The target is an epimerase from Alicyclobacillaceae.

Target sequence: MDMCIFGGSGLIGQSLAAAVEKSGHHAWVMSRNSGPVEYGTVHTYSLGTLRKDIEALPVTGPYAIVNLAGESISGGRWTQNRRRSIRQSRIELTRALSGAIASLDRMPEVFVSGSAVGYYGSSETATFVEDSAPGTGFLPEVTMGWEQAAENAAKQTRVVLLRTGVVLSLHGGALPPMVTPYRLFAGGRVGSGRQWVSWIHIADVVGIIQFCIANRQISGPVNVTAPNPVRMDEFGRLIGAVLHRPHWFPVPALMMRLLFGSMSEIILEGQRVLPEVVQHSGYEFQFQDPQVALADLLRGV

Starting minibinder sequence: MLPAAAFAAFFSYGLFLLYSGDGDDEEVAEEILELAYDAYDRYAPPRYRRGFERELRRLARADPNGPQARFYRLLRRRRRRR

Predicted starting complex, target first:
């Protein structure tokens, strides 16, 4: 299926665009700033002209709109201005997209919009599935607002909300900074090490997006996580095992809080999130075992 | 001990700043990483210290414009001052 991808120049967006082109379909990478991309065709948009920008695409068949856009939550300390920017960069675009969809001459088959496992808040003991209640705090509030903005399109088209876990890729995200200490013989437990890591290999992020688009019975929230979450201490030990490096040099939670402020929450806390919707719908994971996933990404580099 | 714990936290923070790609924090990241390495050098077993420098050199060669190359050049400059 052809795809109109907002945030298509990012980590997930480029991997998705590559998969769409490999399947013989068009990937239109929607960008506010036209720079070159490796996969897909770049089209410029503005918030005020979204309907016209989407209608200008040379779509000849069924298509999906995929919204992956959002400012990085790890780009700096969480000042009041930073928190506002994180919230607005996701909600403003998503709301404008939902509004534009209401007025399109040609409806997309599905609107796939980003969210995050942060929706559930943090817990060392609970297990979350898609019908679980939201948590409280900054990240749950951002993701609830983000999801609500996308749900405004539900009257016109099928809406899928991607509650994405920790995406494993060497081309971005959380994995490169987590791996580098291990390469340098300085890896170890971060904080208590008991925080959950609901990880997912980049190939399965793309696979789940395509699966949700192809399966018309899927709507609403979808956990984009592998079915085998692990605690952070085990995750680190697996990185060490794959790289043949020690896991010995702990990072105290207090020092992380002092250096990162409240942003330390994304490192020191987590949630155990299971992909109930896609598993019950018959999605076949490429990477279920965290050691196999890490070996795929880290061997040879 | 607190010095070892401080090193681990500074090392993590310095790497975070380098990976973020924000040029405003690059000089701060380098200062933090230099302090972190001084502590690592004190507490790490000799085998790990040798491995650290060997692997950092390898990563620097693989991506000469990347954060590990900047860190490697920082450590090389520190050694010449001694």
């Amino acid at each position: 299926m052809d795809m109109c991808i907002f945030g298509g120049s990012g980590l997930i967006g480029q991997s998705l665009a590559a998969a769409v082109e490999k399947s013989g379909h068009h990937a239109w990478v929607m960008s506010r700033n036209s720079g070159p991309v490796e996969y897909g065709t770049v089209h410029t948009y503005s918030l005020g002209t979204l309907r016209k920008d989407i209608e200008a695409l040379p779509v000849t068949g069924p298509y999906a709109i995929v919204n992956l856009a959002g400012e990085s939550i790890s780009g700096g300390r969480w000042t009041q201005n930073r928190r506002r920017s994180i919230r607005q960069s996701r909600i403003e675009l998503t709301r404008a997209l939902s509004g534009a969809i209401a007025s399109l001459d040609r409806m997309p088959e599905v609107f796939v919009s980003g969210s995050a496992v942060g929706y559930y808040g943090s817990s060392e003991t609970a297990t979350f599935v898609e019908d679980s209640a939201p948590g409280t705090g900054f990240l749950p509030e951002v993701t609830m607002g983000w999801e609500q903005a996308a749900e405004n399109a539900a009257k016109q088209t099928r809406v899928v909300l991607l509650r994405t876990g920790v995406v494993l890729s060497l081309h971005g995200g959380a994995l490169p900074p987590m791996v580098t200490p291990y390469r340098l013989f300085a890896g170890g437990r971060v904080g208590s090490g008991r925080q959950w890591v609901s990880w997912i290999h980049i190939a399965d992020v793309v696979g789940i997006i395509q699966f949700c688009i192809a399966n018309r019975q899927i709507s609403g929230p979808v956990n984009v996580t592998a079915p085998n979450p692990v605690r952070m201490d085990e995750f680190g030990r697996l990185i060490g095992a794959v790289l043949h490096r020690p896991h010995w040099f702990p990072v105290p939670a207090l020092m992380m809080r002092l250096l990162f402020g409240s942003m330390s929450e994304i490192i020191l806390e987590g949630q155990r999130v299971l992909p109930e919707v896609v598993q019950h719908s018959g999605y076949e994971f490429q990477f279920q075992d965290p050691q196999v996933a890490l070996a795929d990404l880290l061997r040879g580099v | 001990m607190l010095p070892a714990a401080a090193f681990a936290a500074f090392f993590s923070y310095g790497l975070f700043l380098l990976y973020s790609g924000d040029g405003d924090d690059e000089e701060v990241a380098e200062e933090i990483l230099e302090l972190a390495y001084d502590a690592y050098d004190r507490y790490a077993p000799p085998r790990y210290r040798r491995g650290f420098e060997r692997e950092l050199r390898r990563l620097a060669r693989a991506d000469p414009n990347g954060p590990q190359a900047r860190f490697y050049r920082l450590l090389r400059r520190r050694r010449r001052r001694r």

All structures and binding effects described here are predicted by computation, and none has been measured in a laboratory.

## Candidate 1: A5S/V28E

The double mutation A5S/V28E is predicted to improve binding, and the result becomes the parent sequence for further changes. In the binder's first helix, A5 rests against target P252, while the slightly larger serine reaches P250 in the same loop as well. Position 28, in helix 2, makes no lasting contact as either valine or glutamate. The added proline contact may help, but the two mutations are not tested separately.

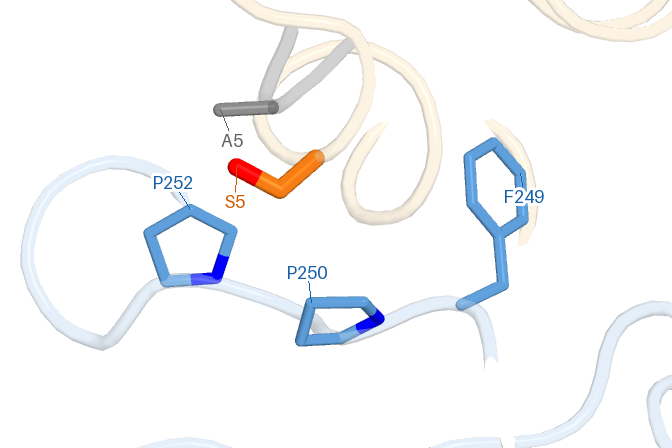
A5S is shown with the old side chain in gray, the new one in orange, and target F249, P250 and P252 in blue. The close-ups each come from a single predicted structure, whose polar contacts are dashed; the discussion ignores those that don't recur across predictions.

## Candidate 2: A4T

With A4T, computed binding is essentially unchanged, so the parent sequence keeps alanine. Either residue at this helix 1 position only grazes target F249, which suggests that threonine's extra methyl and hydroxyl groups find little to engage.

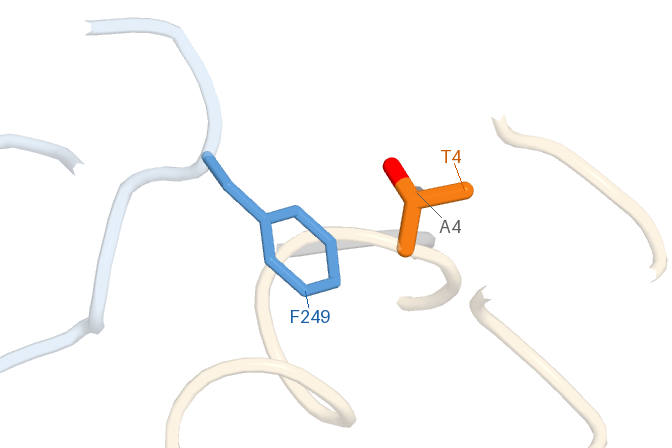
A4T is shown beside target F249.

## Candidate 3: S12Q

S12Q ranks higher and is carried forward. Serine at this helix 1 position touches target M256, whereas glutamine lies against both M256 and V251. Binder F11 also gains contact with target L184. Although glutamine ends in a polar amide, its methylene groups can cover nonpolar surface, and that longer reach plausibly explains the gain.

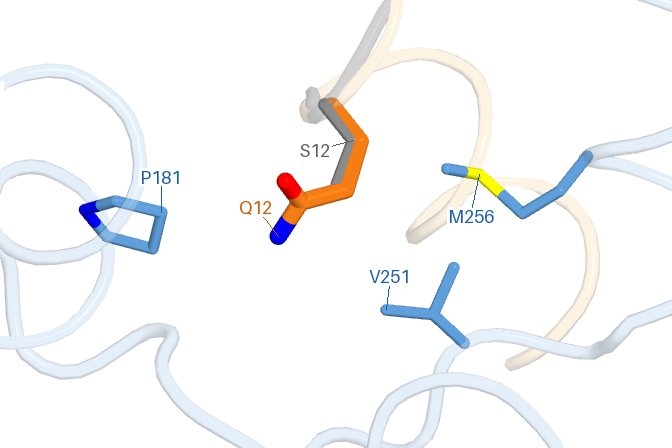
S12Q appears with target P181, V251 and M256.

## Candidate 4: F16A/F71L

Computed binding goes up with F16A/F71L, and both mutations join the parent sequence. In helix 1, the F16 ring meets target S74, G76, F260 and M263, of which alanine retains only F260. In helix 4, F71 has no persistent contact, while leucine brushes target L184. Binder A9 gains target M256, and binder F11 loses L184.

The contacts alone do not explain the improvement. Removing a bulky ring may let helix 1 settle more comfortably, but neither mutation can be credited individually.

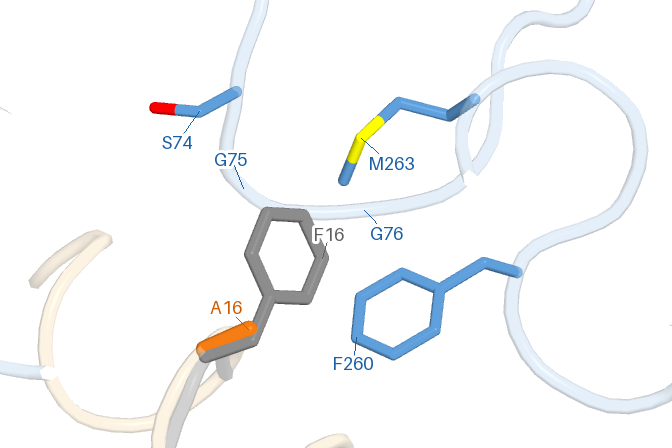
F16A is drawn with target S74, G75, G76, F260 and M263.

## Candidate 5: Y13F

Y13F is predicted to impair binding and is dropped. Both rings extend from helix 1 onto target L259 and F260, and binder S20 now meets target G75. Since the mutation removes only a hydroxyl group, that group appears to be useful, although no contact here reveals why.

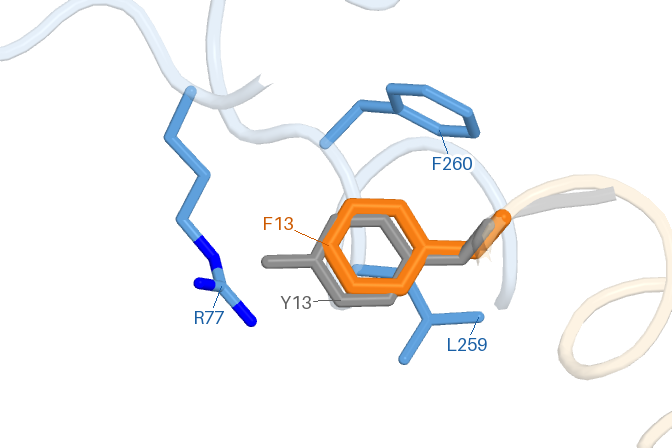
Y13F is shown with target R77, L259 and F260.

## Candidate 6: L56P

The L56P candidate ranks far lower than the parent sequence and is discarded. Proline still touches target L184, as leucine does, but neighboring binder E55 no longer rests against target R245. Proline lacks the backbone NH needed for helical hydrogen bonding, so distortion of helix 3 is a likely cause of the large penalty.

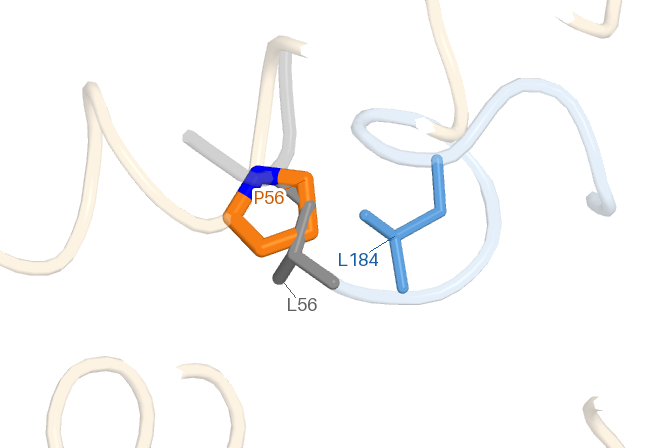
L56P appears next to target L184.

## Candidate 7: Y13F/S20L

Computed binding goes down with Y13F/S20L, and neither mutation is kept. Phenylalanine preserves the contacts with target L259 and F260 and adds R77. Farther along helix 1, leucine reaches target S74 and P177, where serine has no stable partner. Meanwhile, binder E55 loses target F185. The added contacts evidently do not rescue Y13F.

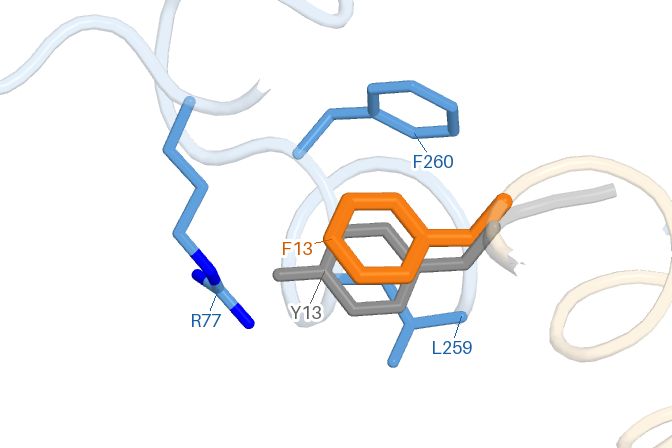
Y13F is drawn alongside target R77, L259 and F260.

## Candidate 8: Q68V

Q68V is predicted to improve binding and enters the parent sequence. Glutamine in helix 4 forms a hydrogen bond with target T180, which valine only skims. The contacts offer no clear reason for the gain. One possibility is that the hydrogen bond does not repay the cost of immobilizing a flexible side chain and stripping water from it.

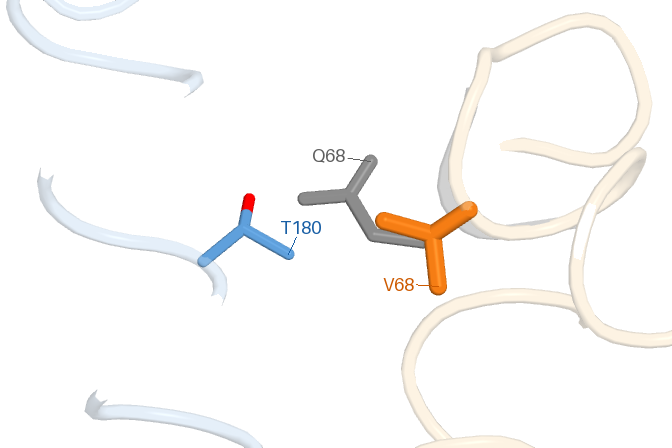
Q68V is shown beside target T180.

## Candidate 9: F10L/Y40V

F10L/Y40V ranks lower, leaving the parent sequence as it is. From helix 2, Y40 hydrogen-bonds to the backbone of target F185 and lies against A186, W248 and F249; valine maintains none of this. In helix 1, leucine at position 10 keeps target L259 but gives up M255. Binder Y13 gains a hydrogen bond to the L259 backbone, apparently too little to compensate. Losing Y40 looks like the greater cost, though the pairing leaves that unproven.

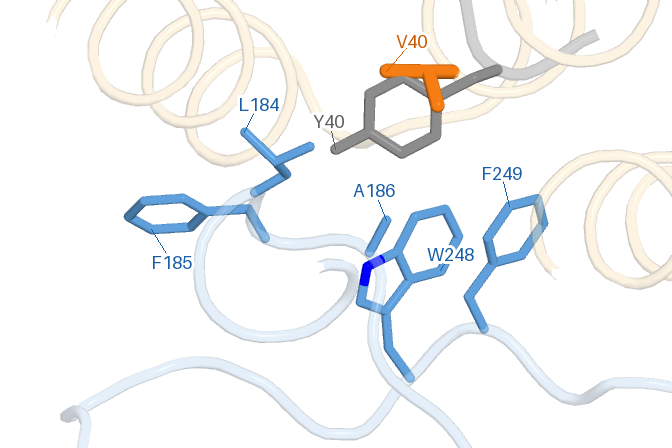
Y40V appears with target L184, F185, A186, W248 and F249.

## Candidate 10: Y48F

Y48F leaves computed binding about level and is not adopted. Either ring in helix 3 sits against target F185, P246 and W248. Aromatic packing seems to be what matters here, and the hydroxyl appears dispensable, unlike that of binder Y13.

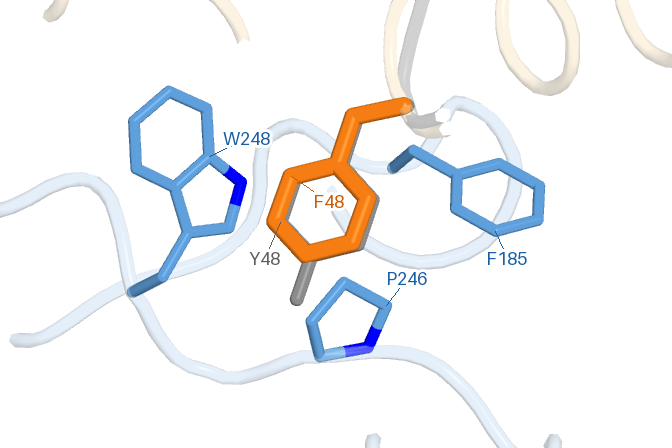
Y48F is drawn with target F185, P246 and W248.

## Candidate 11: S20L

On its own, S20L is predicted to impair binding, so serine stays. Serine lightly touches target G75, whereas leucine contacts S74, G173 and P177. Binder F7 and F11 also pick up target F249 and L184, respectively. However, binder A9 loses target M256, and binder Y40 loses both its contact with target A186 and its hydrogen bond to the F185 backbone. Accommodating leucine may shift the binder at the expense of more valuable interactions.

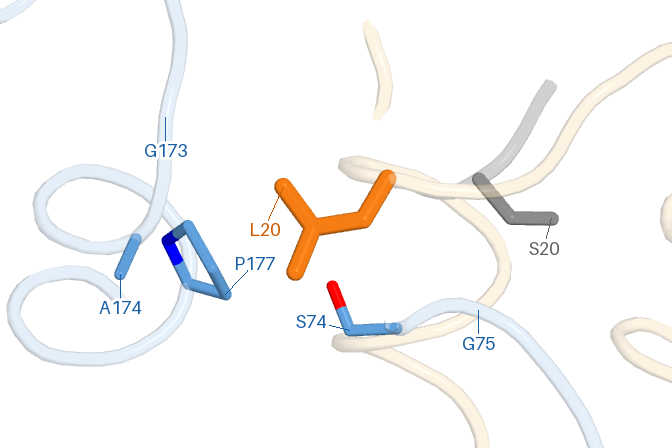
S20L is shown with target S74, G75, G173, A174 and P177.

## Candidate 12: G51L

G51L sends computed binding down and is set aside. Glycine in helix 3 makes only glancing contact with target F185. Leucine engages that ring more fully, but binder E55 stops packing against target R245. Although leucine is chemically suited to an aromatic partner, its bulk may disturb the arrangement one helical turn away.

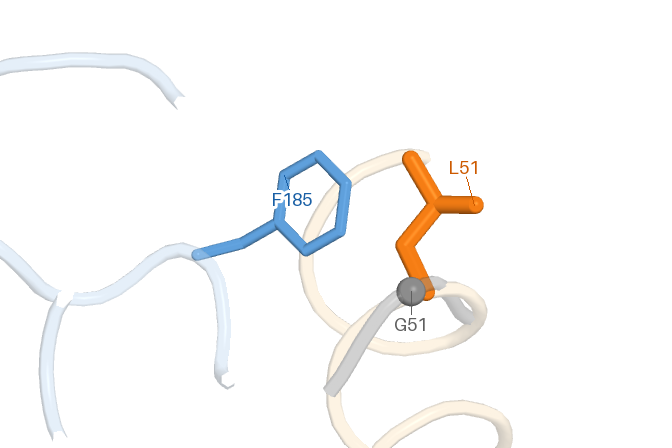
G51L appears beside target F185.

## Candidate 13: R78A

The R78A candidate ranks about even with the parent sequence, which retains arginine. Neither residue at this helix 4 position contacts the target consistently, in keeping with the neutral result. Binder Y40 gains packing against target F185, without evident benefit.

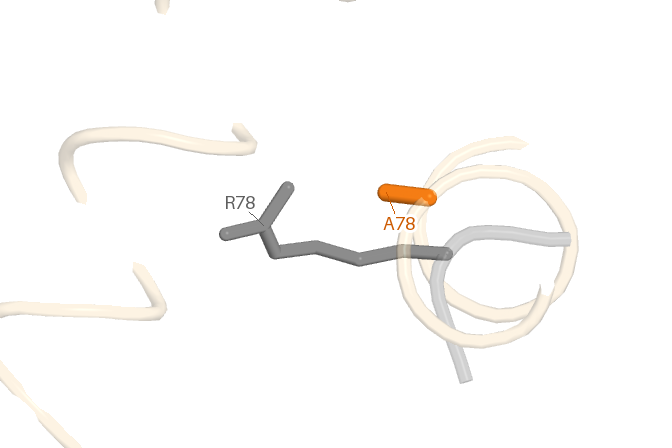
R78A is shown with no target residue near enough to draw.

## Candidate 14: Y13F/S20L

Y13F/S20L, now applied to a parent sequence containing V68, again ranks lower and is rejected. As before, F13 adds target R77 to L259 and F260. L20 replaces serine's faint contact with target G75 by packing against S74 and P177. This time binder E55 loses nothing, which suggests that the penalty does not depend on that contact. Each mutation also ranks lower alone.

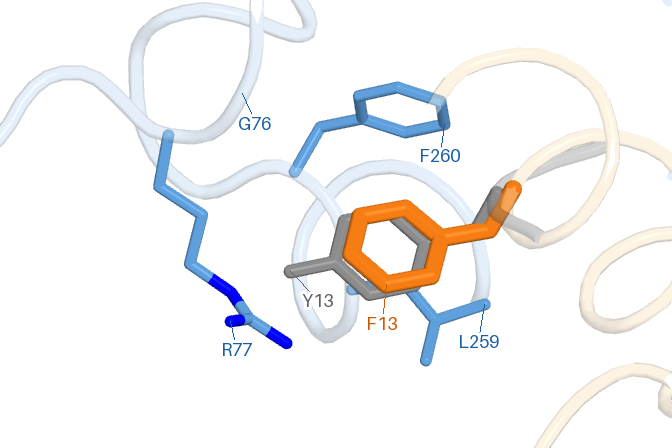
Y13F is drawn with target G76, R77, L259 and F260.

## Candidate 15: Y13V

Computed binding falls with Y13V, and tyrosine is retained. Valine keeps target L259 and F260 and adds M256, but binder A16 loses its contact with F260. A short, branched side chain may cover this surface less well, and it is less favorable in a helix. Like phenylalanine, valine also lacks the hydroxyl, so the position seems to prefer the complete tyrosine side chain.

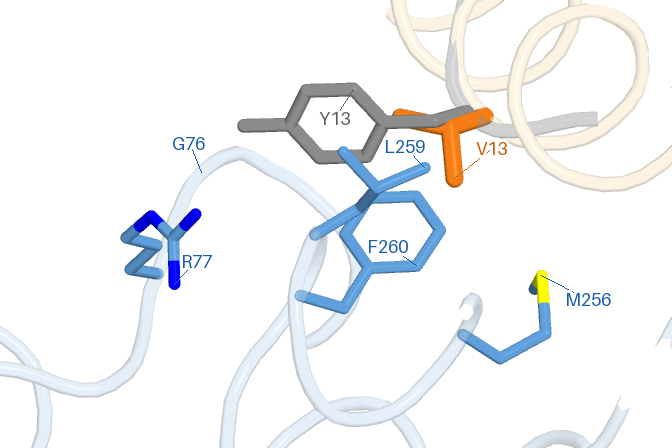
Y13V appears with target G76, R77, M256, L259 and F260.

## Candidate 16: A9G

A9G is predicted to impair binding and is not carried forward. Alanine nestles against target M255 and M256, while glycine only grazes V251 and M256. Adjacent binder A8 also loses target V251. Removing the methyl group probably both leaves a gap and makes helix 1 more flexible.

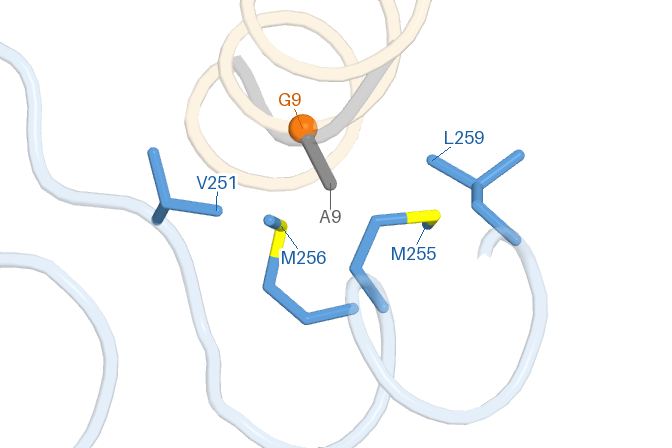
A9G is shown with target V251, M255, M256 and L259.

## The final design and what the target favors

The best design overall is candidate 8, which carries A5S/S12Q/F16A/V28E/Q68V/F71L. It ranks far higher than the starting design, and its interface is predicted with confidence.

Final sequence: MLPASAFAAFFQYGLALLYSGDGDDEEEAEEILELAYDAYDRYAPPRYRRGFERELRRLARADPNGPVARLYRLLRRRRRRR

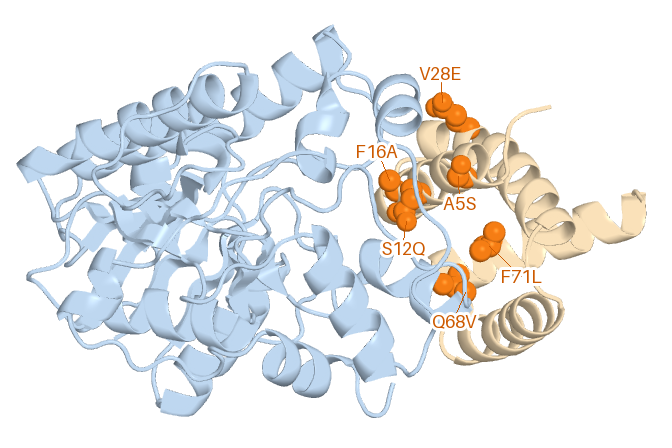
The final complex shows the target in pale blue and the binder in pale orange, with side chains that differ from the start as orange spheres.

The predictions favor a binder that fits closely over a largely nonpolar surface. Helix 1 covers the target's stretch from F249 to F260, using small residues at A8 and A9, a longer side chain at Q12, and rings at F10 and Y13, with tyrosine preferred at 13. S5 and A16 fit here too, although each arrives with a second mutation. Binder F11, L15 and Y19 cover the target's P176 to A186 region, but their preferences are untested.

Beyond helix 1, the modelled interface uses Y40 for both packing and a hydrogen bond to the target's F185 backbone, and it accepts tyrosine or phenylalanine at 48. Binder F52 and L59 rest against target L184 and R183, respectively, and binder E55 forms a salt bridge with target R245. At binder position 68, valine is favored over a hydrogen-bonding glutamine.

The predictions argue against proline at binder position 56, glycine at 9, leucine at 20 or 51, and shrinking 10 and 40 together. An added contact is no guarantee of better computed binding, so each should be weighed against what it displaces elsewhere.